An arginine sits at the start of a short helix in the target, a DUF6457 domain-containing protein from Actinomycetota. Flanked by a leucine and a proline, it offers an antibody Fv both a positive charge and backbone groups for hydrogen bonding.

Target sequence: MKEMDDWLAAVGAELGVRPDEVPTGELLDVARDVAHNVLRPGAPVTAYLMGLAVGRGADPAEAAAKISALALSWGDRKDQS

Starting Fv: VH: QVQLVQSGAELKKPGSSVKVSCKASGYTSDDVSYNWVKQAPGQGLEWIGRIFLEDGRTHYNQDFKDKATLTVDKSTNTAYMELSSLRSEDTAVYYCARFDDDDNQDWGQGTLVTVSS VL: DIQMTQSPSTLSASVGDRVTITCKASENLYGYVSWYQQKPGKAPKLLIYGASNLETGVPSRFSGSGSGTDFTLTISSLQPDDFATYYCGQDATIPFTFGQGTKVEVK

The two are predicted to dock like this:
Amino acid sequence: MKEMDDWLAAVGAELGVRPDEVPTGELLDVARDVAHNVLRPGAPVTAYLMGLAVGRGADPAEAAAKISALALSWGDRKDQS
Amino acid sequence: QVQLVQSGAELKKPGSSVKVSCKASGYTSDDVSYNWVKQAPGQGLEWIGRIFLEDGRTHYNQDFKDKATLTVDKSTNTAYMELSSLRSEDTAVYYCARFDDDDNQDWGQGTLVTVSS
Amino acid sequence: DIQMTQSPSTLSASVGDRVTITCKASENLYGYVSWYQQKPGKAPKLLIYGASNLETGVPSRFSGSGSGTDFTLTISSLQPDDFATYYCGQDATIPFTFGQGTKVEVK
Repeated sequence: MKEMDDWLAAVGAELGVRPDEVPTGELLDVARDVAHNVLRPGAPVTAYLMGLAVGRGADPAEAAAKISALALSWGDRKDQS
Repeated sequence: QVQLVQSGAELKKPGSSVKVSCKASGYTSDDVSYNWVKQAPGQGLEWIGRIFLEDGRTHYNQDFKDKATLTVDKSTNTAYMELSSLRSEDTAVYYCARFDDDDNQDWGQGTLVTVSS
Repeated sequence: DIQMTQSPSTLSASVGDRVTITCKASENLYGYVSWYQQKPGKAPKLLIYGASNLETGVPSRFSGSGSGTDFTLTISSLQPDDFATYYCGQDATIPFTFGQGTKVEVK
């Protein structure tokens, strides 16, 4: 999406970071899973935490899969409690 | 612009069940949830649960977990709520509401369910 | 579960009055608060979402404010169409919960 690309380029310029390897799809999927199954305000905070892990060398797809699996299991426990 | 039309009023005996429908018309996306809300006579609003259209995943208020069953038919854009083992305290107006991730909400007109012997 | 406590339960007001209704949550909602208007025999109508965002088509005399656990709905100049019951609700996390309602009535 060109609007997203333009926005990320602007943010990258402002912060002095390269935006060209942002795992946008994985982040959006994680954000949706957290918002739906844990709590809505947790989505941006969790995305930041994923960013820290990826910045330290974690694979984006693996990190996203771990977070999404945790979010779904968290939602199941809330349904039962 | 989405309209939600619910099925008509129901008069039921204790111990029976009822299934309320909520049909969406107009353009709808799959990235929505159908929420159900109870309003007993003269009382406030109580969230029953929701069902996501895309994958049928449900979340229930614990108070209704053994009372309500939510289903959805994606081919007809219709959400359903079934109330089982009806009691007099189940007498209420039941609303369906369609929520999306952009804080849009559409509400049905409500369905009165009356439980009397 | 997050408890939502509205005050007052009933409010008598005249056309032209400034009306303020408050809602207190038992936990931080991070702004995930909606305000609804309901008239007898009708579905709730969304007025405000995200604590302060005015829903499309809602008159600008309605406004929402607050953060954390404390939220306010304000009607800057009450109109005849505004006599109704108002609810706050949280959609931060399940189960979604509502305040008990505030009835705004004539005088």

Numbering runs sequentially along each chain, and antibody residues are marked VH or VL. Nothing here is measured: the structures are predictions, and each effect on binding is a computational judgment of the modelled interface.

In the starting complex, target Arg40 forms salt bridges with VH Asp103 and VL Asp91. Nearby, CDR-H2 and CDR-H3 meet target His36, while CDR-H2 and CDR-L3 also reach the target's C-terminal helix. Each variant is made from the best design so far, called the parent, and compared with it.

## Variant 1: VL Tyr32→Asn

VL Tyr32, in CDR-L1, lies against target Arg40 and Pro41. The predicted outcome of Tyr32→Asn is a loss of binding, and the parent stays. The variant cannot be placed on the target with confidence, so its contacts are unknown. A small amide probably cannot replace the broad face that a ring presents to arginine and proline.

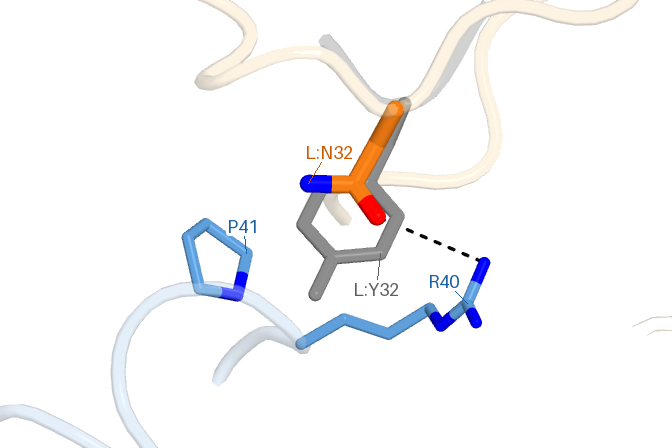
VL Tyr32→Asn beside target Arg40 and Pro41, with the old side chain gray, the new one orange and target residues blue. Throughout, dashed lines are the polar contacts of just the one model drawn; the description keeps to bonds found in a majority of the models.

## Variant 2: VL Ile94→Trp

VL Ile94, in CDR-L3, engages the target only through a backbone hydrogen bond to Lys78. By the model's reckoning, the Ile94→Trp variant is a much stronger binder, and it becomes the parent. Tryptophan keeps that bond and adds packing against target Gly75 and Lys78. Glycine leaves an open patch on a helix, and the flat indole probably covers it along with the hydrocarbon stem of the lysine.

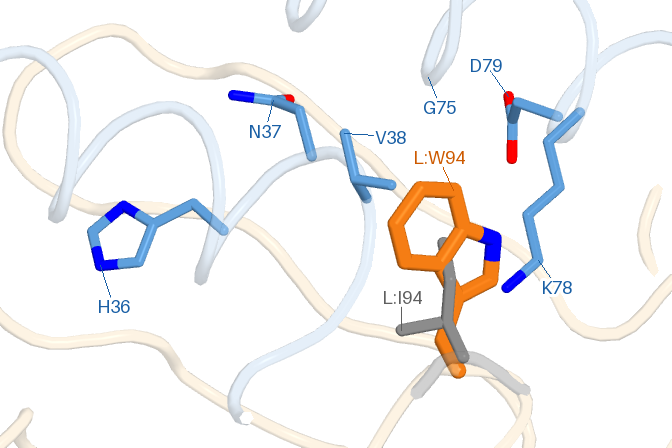
VL Ile94→Trp with target residues including Gly75, Lys78 and Asp79.

## Variant 3: VL Tyr32→Trp

The mutation enlarges the VL ring that rests on target Arg40 and Pro41. In terms of predicted binding, Tyr32→Trp is a step backward, and tyrosine is retained. Tryptophan touches the same two residues, so the contacts do not explain the loss. With both a smaller and a larger replacement faring worse, the site may be closely matched to tyrosine's shape.

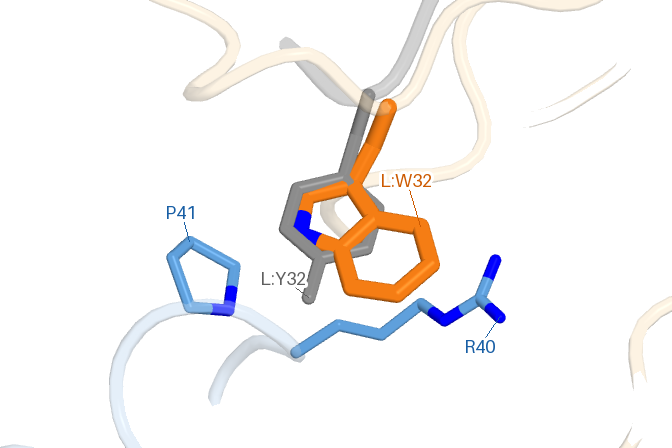
VL Tyr32→Trp beside target Arg40 and Pro41.

## Variant 4: VH Gly56→Asp

VH Gly56, in CDR-H2, has no lasting contact with the target. Carrying Gly56→Asp, the Fv is expected to bind about as well as the parent, and the mutation is not kept. Aspartate finds no steady partner either, which probably explains why the added charge matters so little.

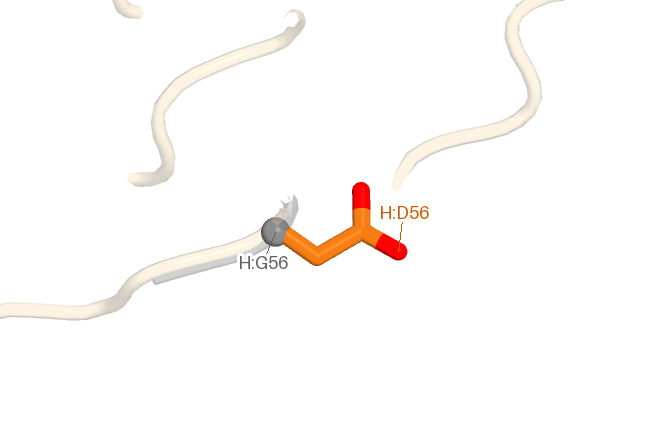
VH Gly56→Asp, with no target residue close enough to be drawn.

## Variant 5: VL Tyr30→Asn

VL Tyr30, in CDR-L1, leans on target Pro41. Predicted binding with Tyr30→Asn holds, and the parent is unchanged. Asparagine still reaches the proline, so this contact seems not to need a ring. The same substitution is costly at VL Tyr32, which also covers target Arg40.

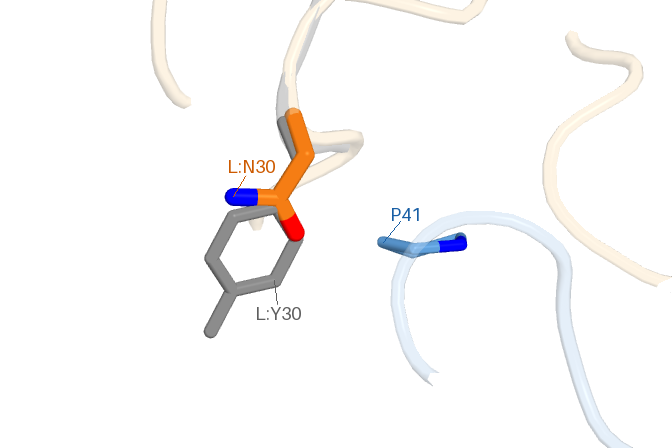
VL Tyr30→Asn beside target Pro41.

## Variant 6: VH Arg57→Leu / VL Trp94→Thr

VH Arg57, in CDR-H2, hydrogen-bonds to target Asn37 and the Leu72 backbone, lies against Leu72 and forms a salt bridge with Asp76. VL Trp94 covers target Gly75 and Lys78. The computed outcome of the pair is a loss of binding, and neither is kept.

VH Leu57 only grazes target Asn37. VL Thr94 hydrogen-bonds to target Lys78 through backbone and side chain but lacks the indole's packing, and the backbone bond from VH Tyr60 to target Asp79 disappears. Either mutation could account for the loss.

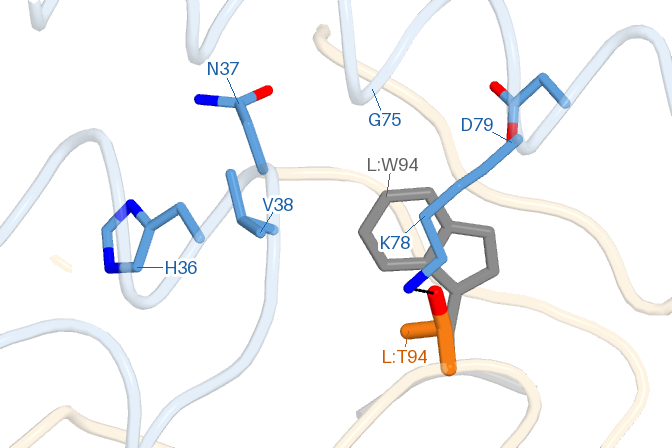
VL Trp94→Thr with target residues including Gly75, Lys78 and Asp79.

## Variant 7: VL Tyr30→Leu / VL Thr93→Ala

VL Tyr30 touches target Pro41, while VL Thr93, in CDR-L3, contacts target Leu39 and hydrogen-bonds to Lys78 and the Val38 backbone. By the model's reckoning, this variant is a weaker binder, and it is set aside. Both replacements keep their nonpolar contacts, but alanine forms neither hydrogen bond. Trimming VL position 93 is a plausible cause, although its effect cannot be separated from that of VL Leu30.

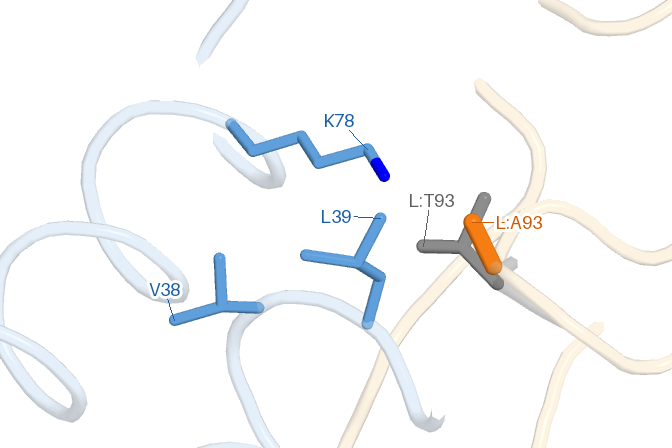
VL Thr93→Ala with target Val38, Leu39 and Lys78.

## Variant 8: VH Phe52→Tyr / VL Trp94→Tyr

VH Phe52, in CDR-H2, rests against target His36, and VL Trp94 against target Gly75 and Lys78. In terms of modelled binding, the two tyrosines are a step backward, and the parent stands.

VH Tyr52 stays on target His36, but VL Tyr94 leaves the C-terminal helix and hydrogen-bonds to the His36 backbone. VH His59 and VL Asp91 gain contacts, while three polar links break: VH Arg50 to target His36, VH Arg57 to target Asp76, and VH Tyr60 to target Asp79. The rearrangement seems a poor trade, though neither mutation can be singled out.

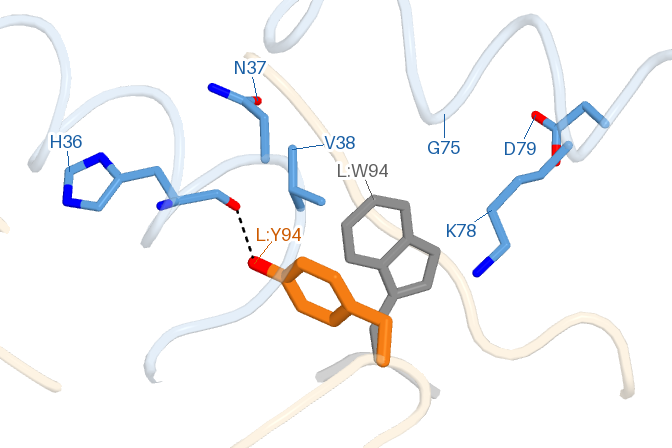
VL Trp94→Tyr with target residues including His36, Gly75 and Lys78.

## Variant 9: VL Trp94→Leu

Here an aliphatic side chain replaces the VL indole lying over target Gly75 and Lys78. Carrying Trp94→Leu, the Fv is predicted to be a far weaker binder, so tryptophan stays. Leucine merely brushes target His36 and Lys78, and the backbone bond to Lys78 is gone.

Although VH His59 gains packing against target Asn37, VL Asp91 loses its backbone bond to target Arg40 and VL Thr93 its contact with target Leu39. Position 94 apparently helps seat the rest of CDR-L3, and hydrophobicity alone is not enough.

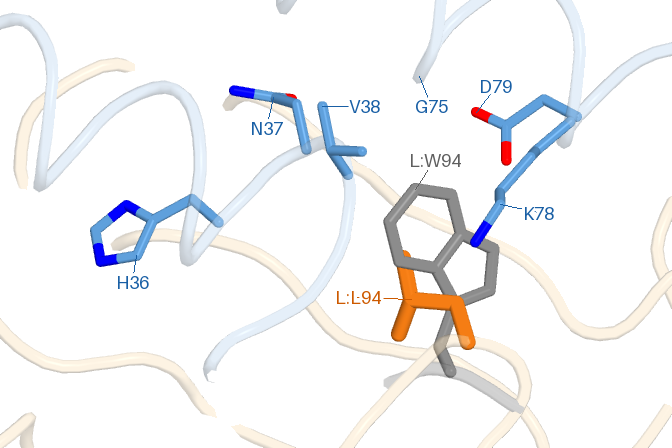
VL Trp94→Leu with target residues including His36, Gly75 and Lys78.

## Variant 10: VL Ala92→Leu

VL Ala92, in CDR-L3, makes a backbone-to-backbone hydrogen bond with target Arg40. Predicted binding with Ala92→Leu worsens, and alanine is retained. The bond survives, leucine reaches target Pro41, and VH His59 settles against target Asn37. These added contacts do not explain a loss; extra bulk may strain a loop that approaches the target so closely.

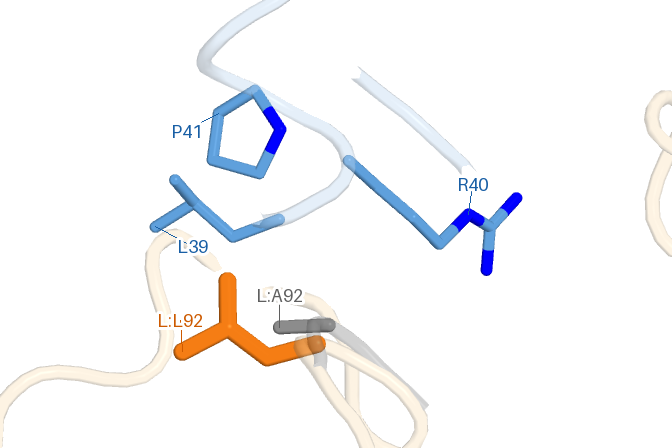
VL Ala92→Leu with target Leu39, Arg40 and Pro41.

## Variant 11: VH Glu54→Asp

VH Glu54, in CDR-H2, makes only glancing contact with target Arg32. The predicted outcome of Glu54→Asp is no real change in binding, and the parent remains. The shorter acid forms a salt bridge with Arg32. Both side chains offer the same charge, and an ion pair at the edge of an interface may gain little over contact with water.

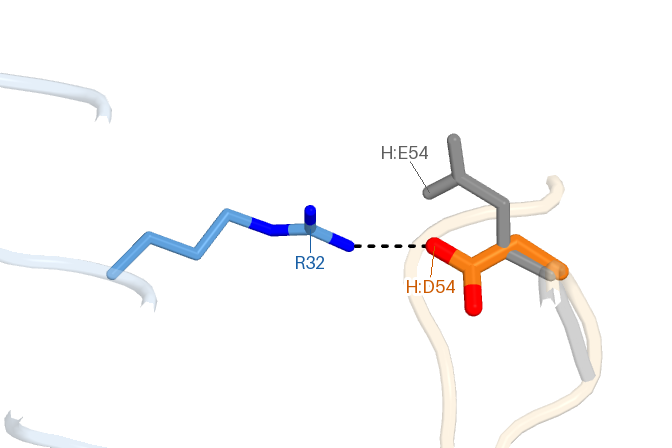
VH Glu54→Asp beside target Arg32.

## Variant 12: VL Ala92→Phe / VL Trp94→Thr

VL Ala92 bonds to the backbone of target Arg40, and VL Trp94 covers target Gly75 and Lys78. By the model's reckoning, this variant is a far weaker binder, and both mutations are dropped. No reliable bound arrangement emerges. Crowding one part of CDR-L3 while removing packing from another may unseat the loop, but the share of each is unknown.

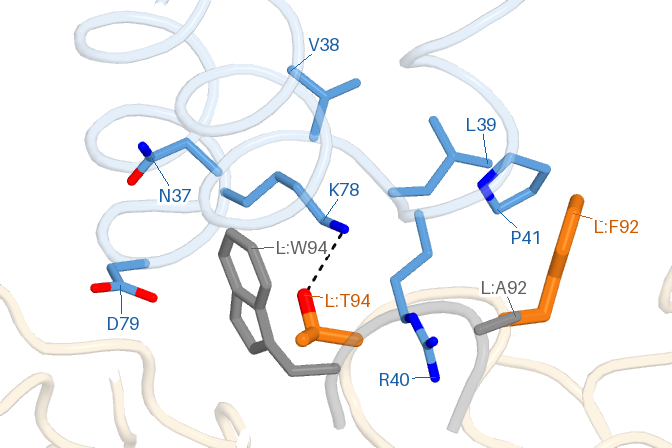
VL Ala92→Phe / VL Trp94→Thr with target residues including Arg40, Pro41 and Lys78.

## Variant 13: VL Thr93→Val

VL Thr93 touches target Leu39 and hydrogen-bonds to target Val38 and Lys78. In terms of predicted binding, Thr93→Val is neither a gain nor a loss, and it is not adopted. Valine, nearly identical in shape, keeps the Leu39 contact and gives up both bonds. Those bonds therefore seem dispensable, and their absence is unlikely to be the whole explanation for variant 7.

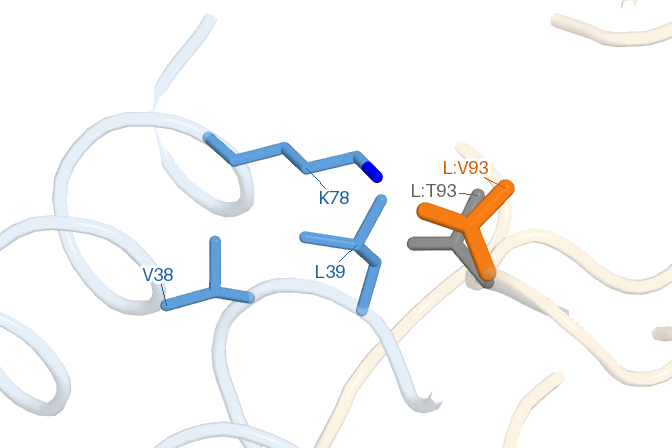
VL Thr93→Val with target Val38, Leu39 and Lys78.

## Variant 14: VH Asp55→Asn / VL Thr93→Asn

VH Asp55, in CDR-H2, has no persistent target contact, whereas VL Thr93 meets target Val38, Leu39 and Lys78. Carrying both asparagines, the Fv is expected to be a stronger binder, and it becomes the parent.

VH Asn55 also stays clear of the target. VL Asn93 keeps the Leu39 contact and the Lys78 hydrogen bond but loses the bond to Val38. The contacts do not account for the gain, which could come from a better fit of the VL amide, from removing a negative charge in VH, or from both.

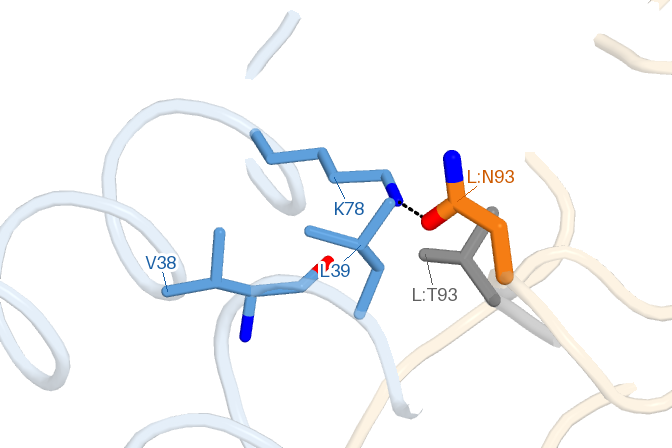
VL Thr93→Asn with target Val38, Leu39 and Lys78.

## Variant 15: VH Asp101→Glu

VH Asp101, in CDR-H3, both hydrogen-bonds to target His36 and lies against it. Computed binding with Asp101→Glu worsens, so aspartate stays. Glutamate makes the same contacts, leaving no visible cause. Its extra methylene may fit less comfortably or cost more to hold in place.

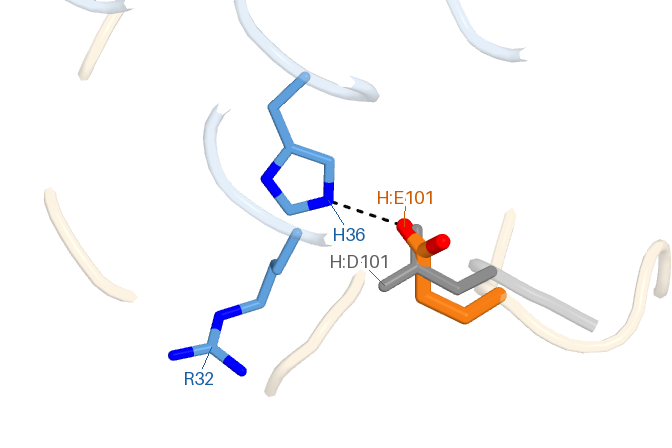
VH Asp101→Glu with target Arg32 and His36.

## Variant 16: VL Trp94→Thr

In the current parent, VL Trp94 spans target Gly75, Lys78 and Asp79. The predicted outcome of Trp94→Thr on its own is a loss of binding, and tryptophan is retained. Threonine keeps the backbone bond to Lys78 and adds a side-chain bond, which may explain why it costs less than leucine does. However, the packing is lost, as is the bond from VH Tyr60 to target Asp79. This mutation alone could thus explain variant 6, leaving the importance of VH Arg57 unresolved.

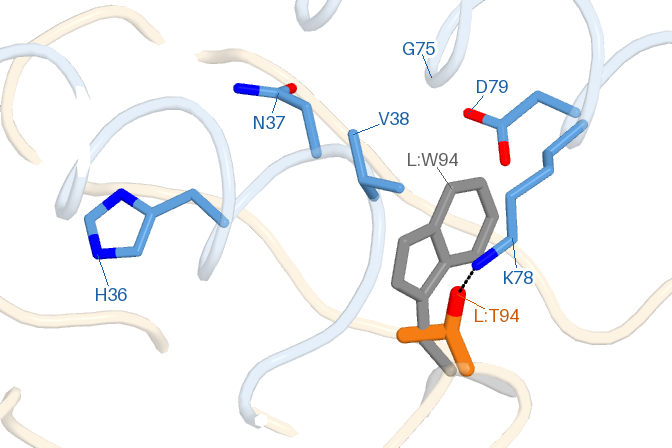
VL Trp94→Thr with target residues including Gly75, Lys78 and Asp79.

## Variant 17: VH Phe52→Met / VH Glu54→Ile

VH Phe52 rests on target His36, and in this parent VH Glu54 forms a salt bridge with target Arg32. By the model's reckoning, the variant is a far weaker binder, and it is discarded. Methionine still touches His36, but isoleucine has no steady partner, and VH Asp101 loses its packing against the histidine. Removing a ring and a charge together probably loosens this side of the interface, though neither effect is isolated.

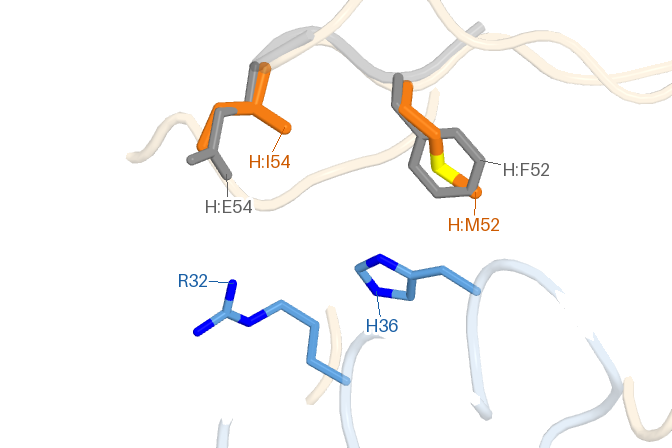
VH Phe52→Met / VH Glu54→Ile with target Arg32 and His36.

## What the target asks of a binder

The best design is variant 14, which carries VH Asp55→Asn / VL Thr93→Asn / VL Ile94→Trp. It is predicted to bind far better than the starting Fv, with moderate confidence in the modelled interface.

Final Fv: VH: QVQLVQSGAELKKPGSSVKVSCKASGYTSDDVSYNWVKQAPGQGLEWIGRIFLENGRTHYNQDFKDKATLTVDKSTNTAYMELSSLRSEDTAVYYCARFDDDDNQDWGQGTLVTVSS VL: DIQMTQSPSTLSASVGDRVTITCKASENLYGYVSWYQQKPGKAPKLLIYGASNLETGVPSRFSGSGSGTDFTLTISSLQPDDFATYYCGQDANWPFTFGQGTKVEVK

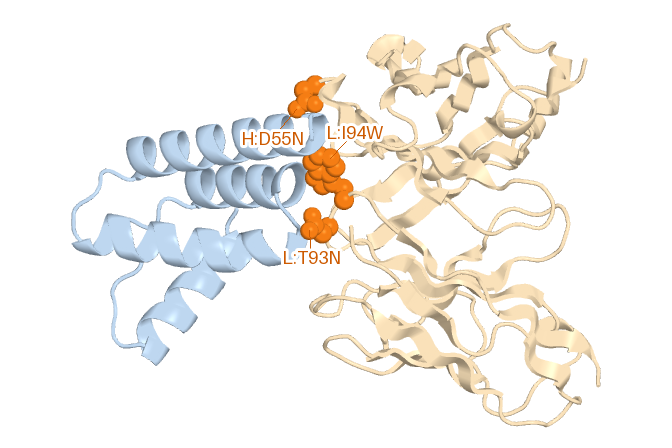
The final complex, with the target pale blue, the Fv pale orange and side chains that differ from the start shown as orange spheres.

The predictions most clearly favor tryptophan at VL 94, covering target Gly75, Lys78 and Asp79. Around target Arg40 and Pro41, they favor tyrosine at VL 32 and the small alanine at VL 92. Beside target Leu39, VL 93 accepts threonine, valine or asparagine, the last favored together with VH Asn55. At target His36, the preferred arrangement is a short acid at VH 101 and phenylalanine at VH 52, with either acid at VH 54 facing target Arg32, although VH 52 is never varied alone.

The modelled interface also retains salt bridges from VH Asp103 and VL Asp91 to target Arg40 and from VH Arg57 to target Asp76, whose individual worth is untested. VL 30 tolerates asparagine, and VH 56 aspartate. The predictions argue against shrinking VL 94, adding bulk at VL 92, lengthening VH 101, resizing VL 32, or removing the VH 52 ring and VH 54 acid together.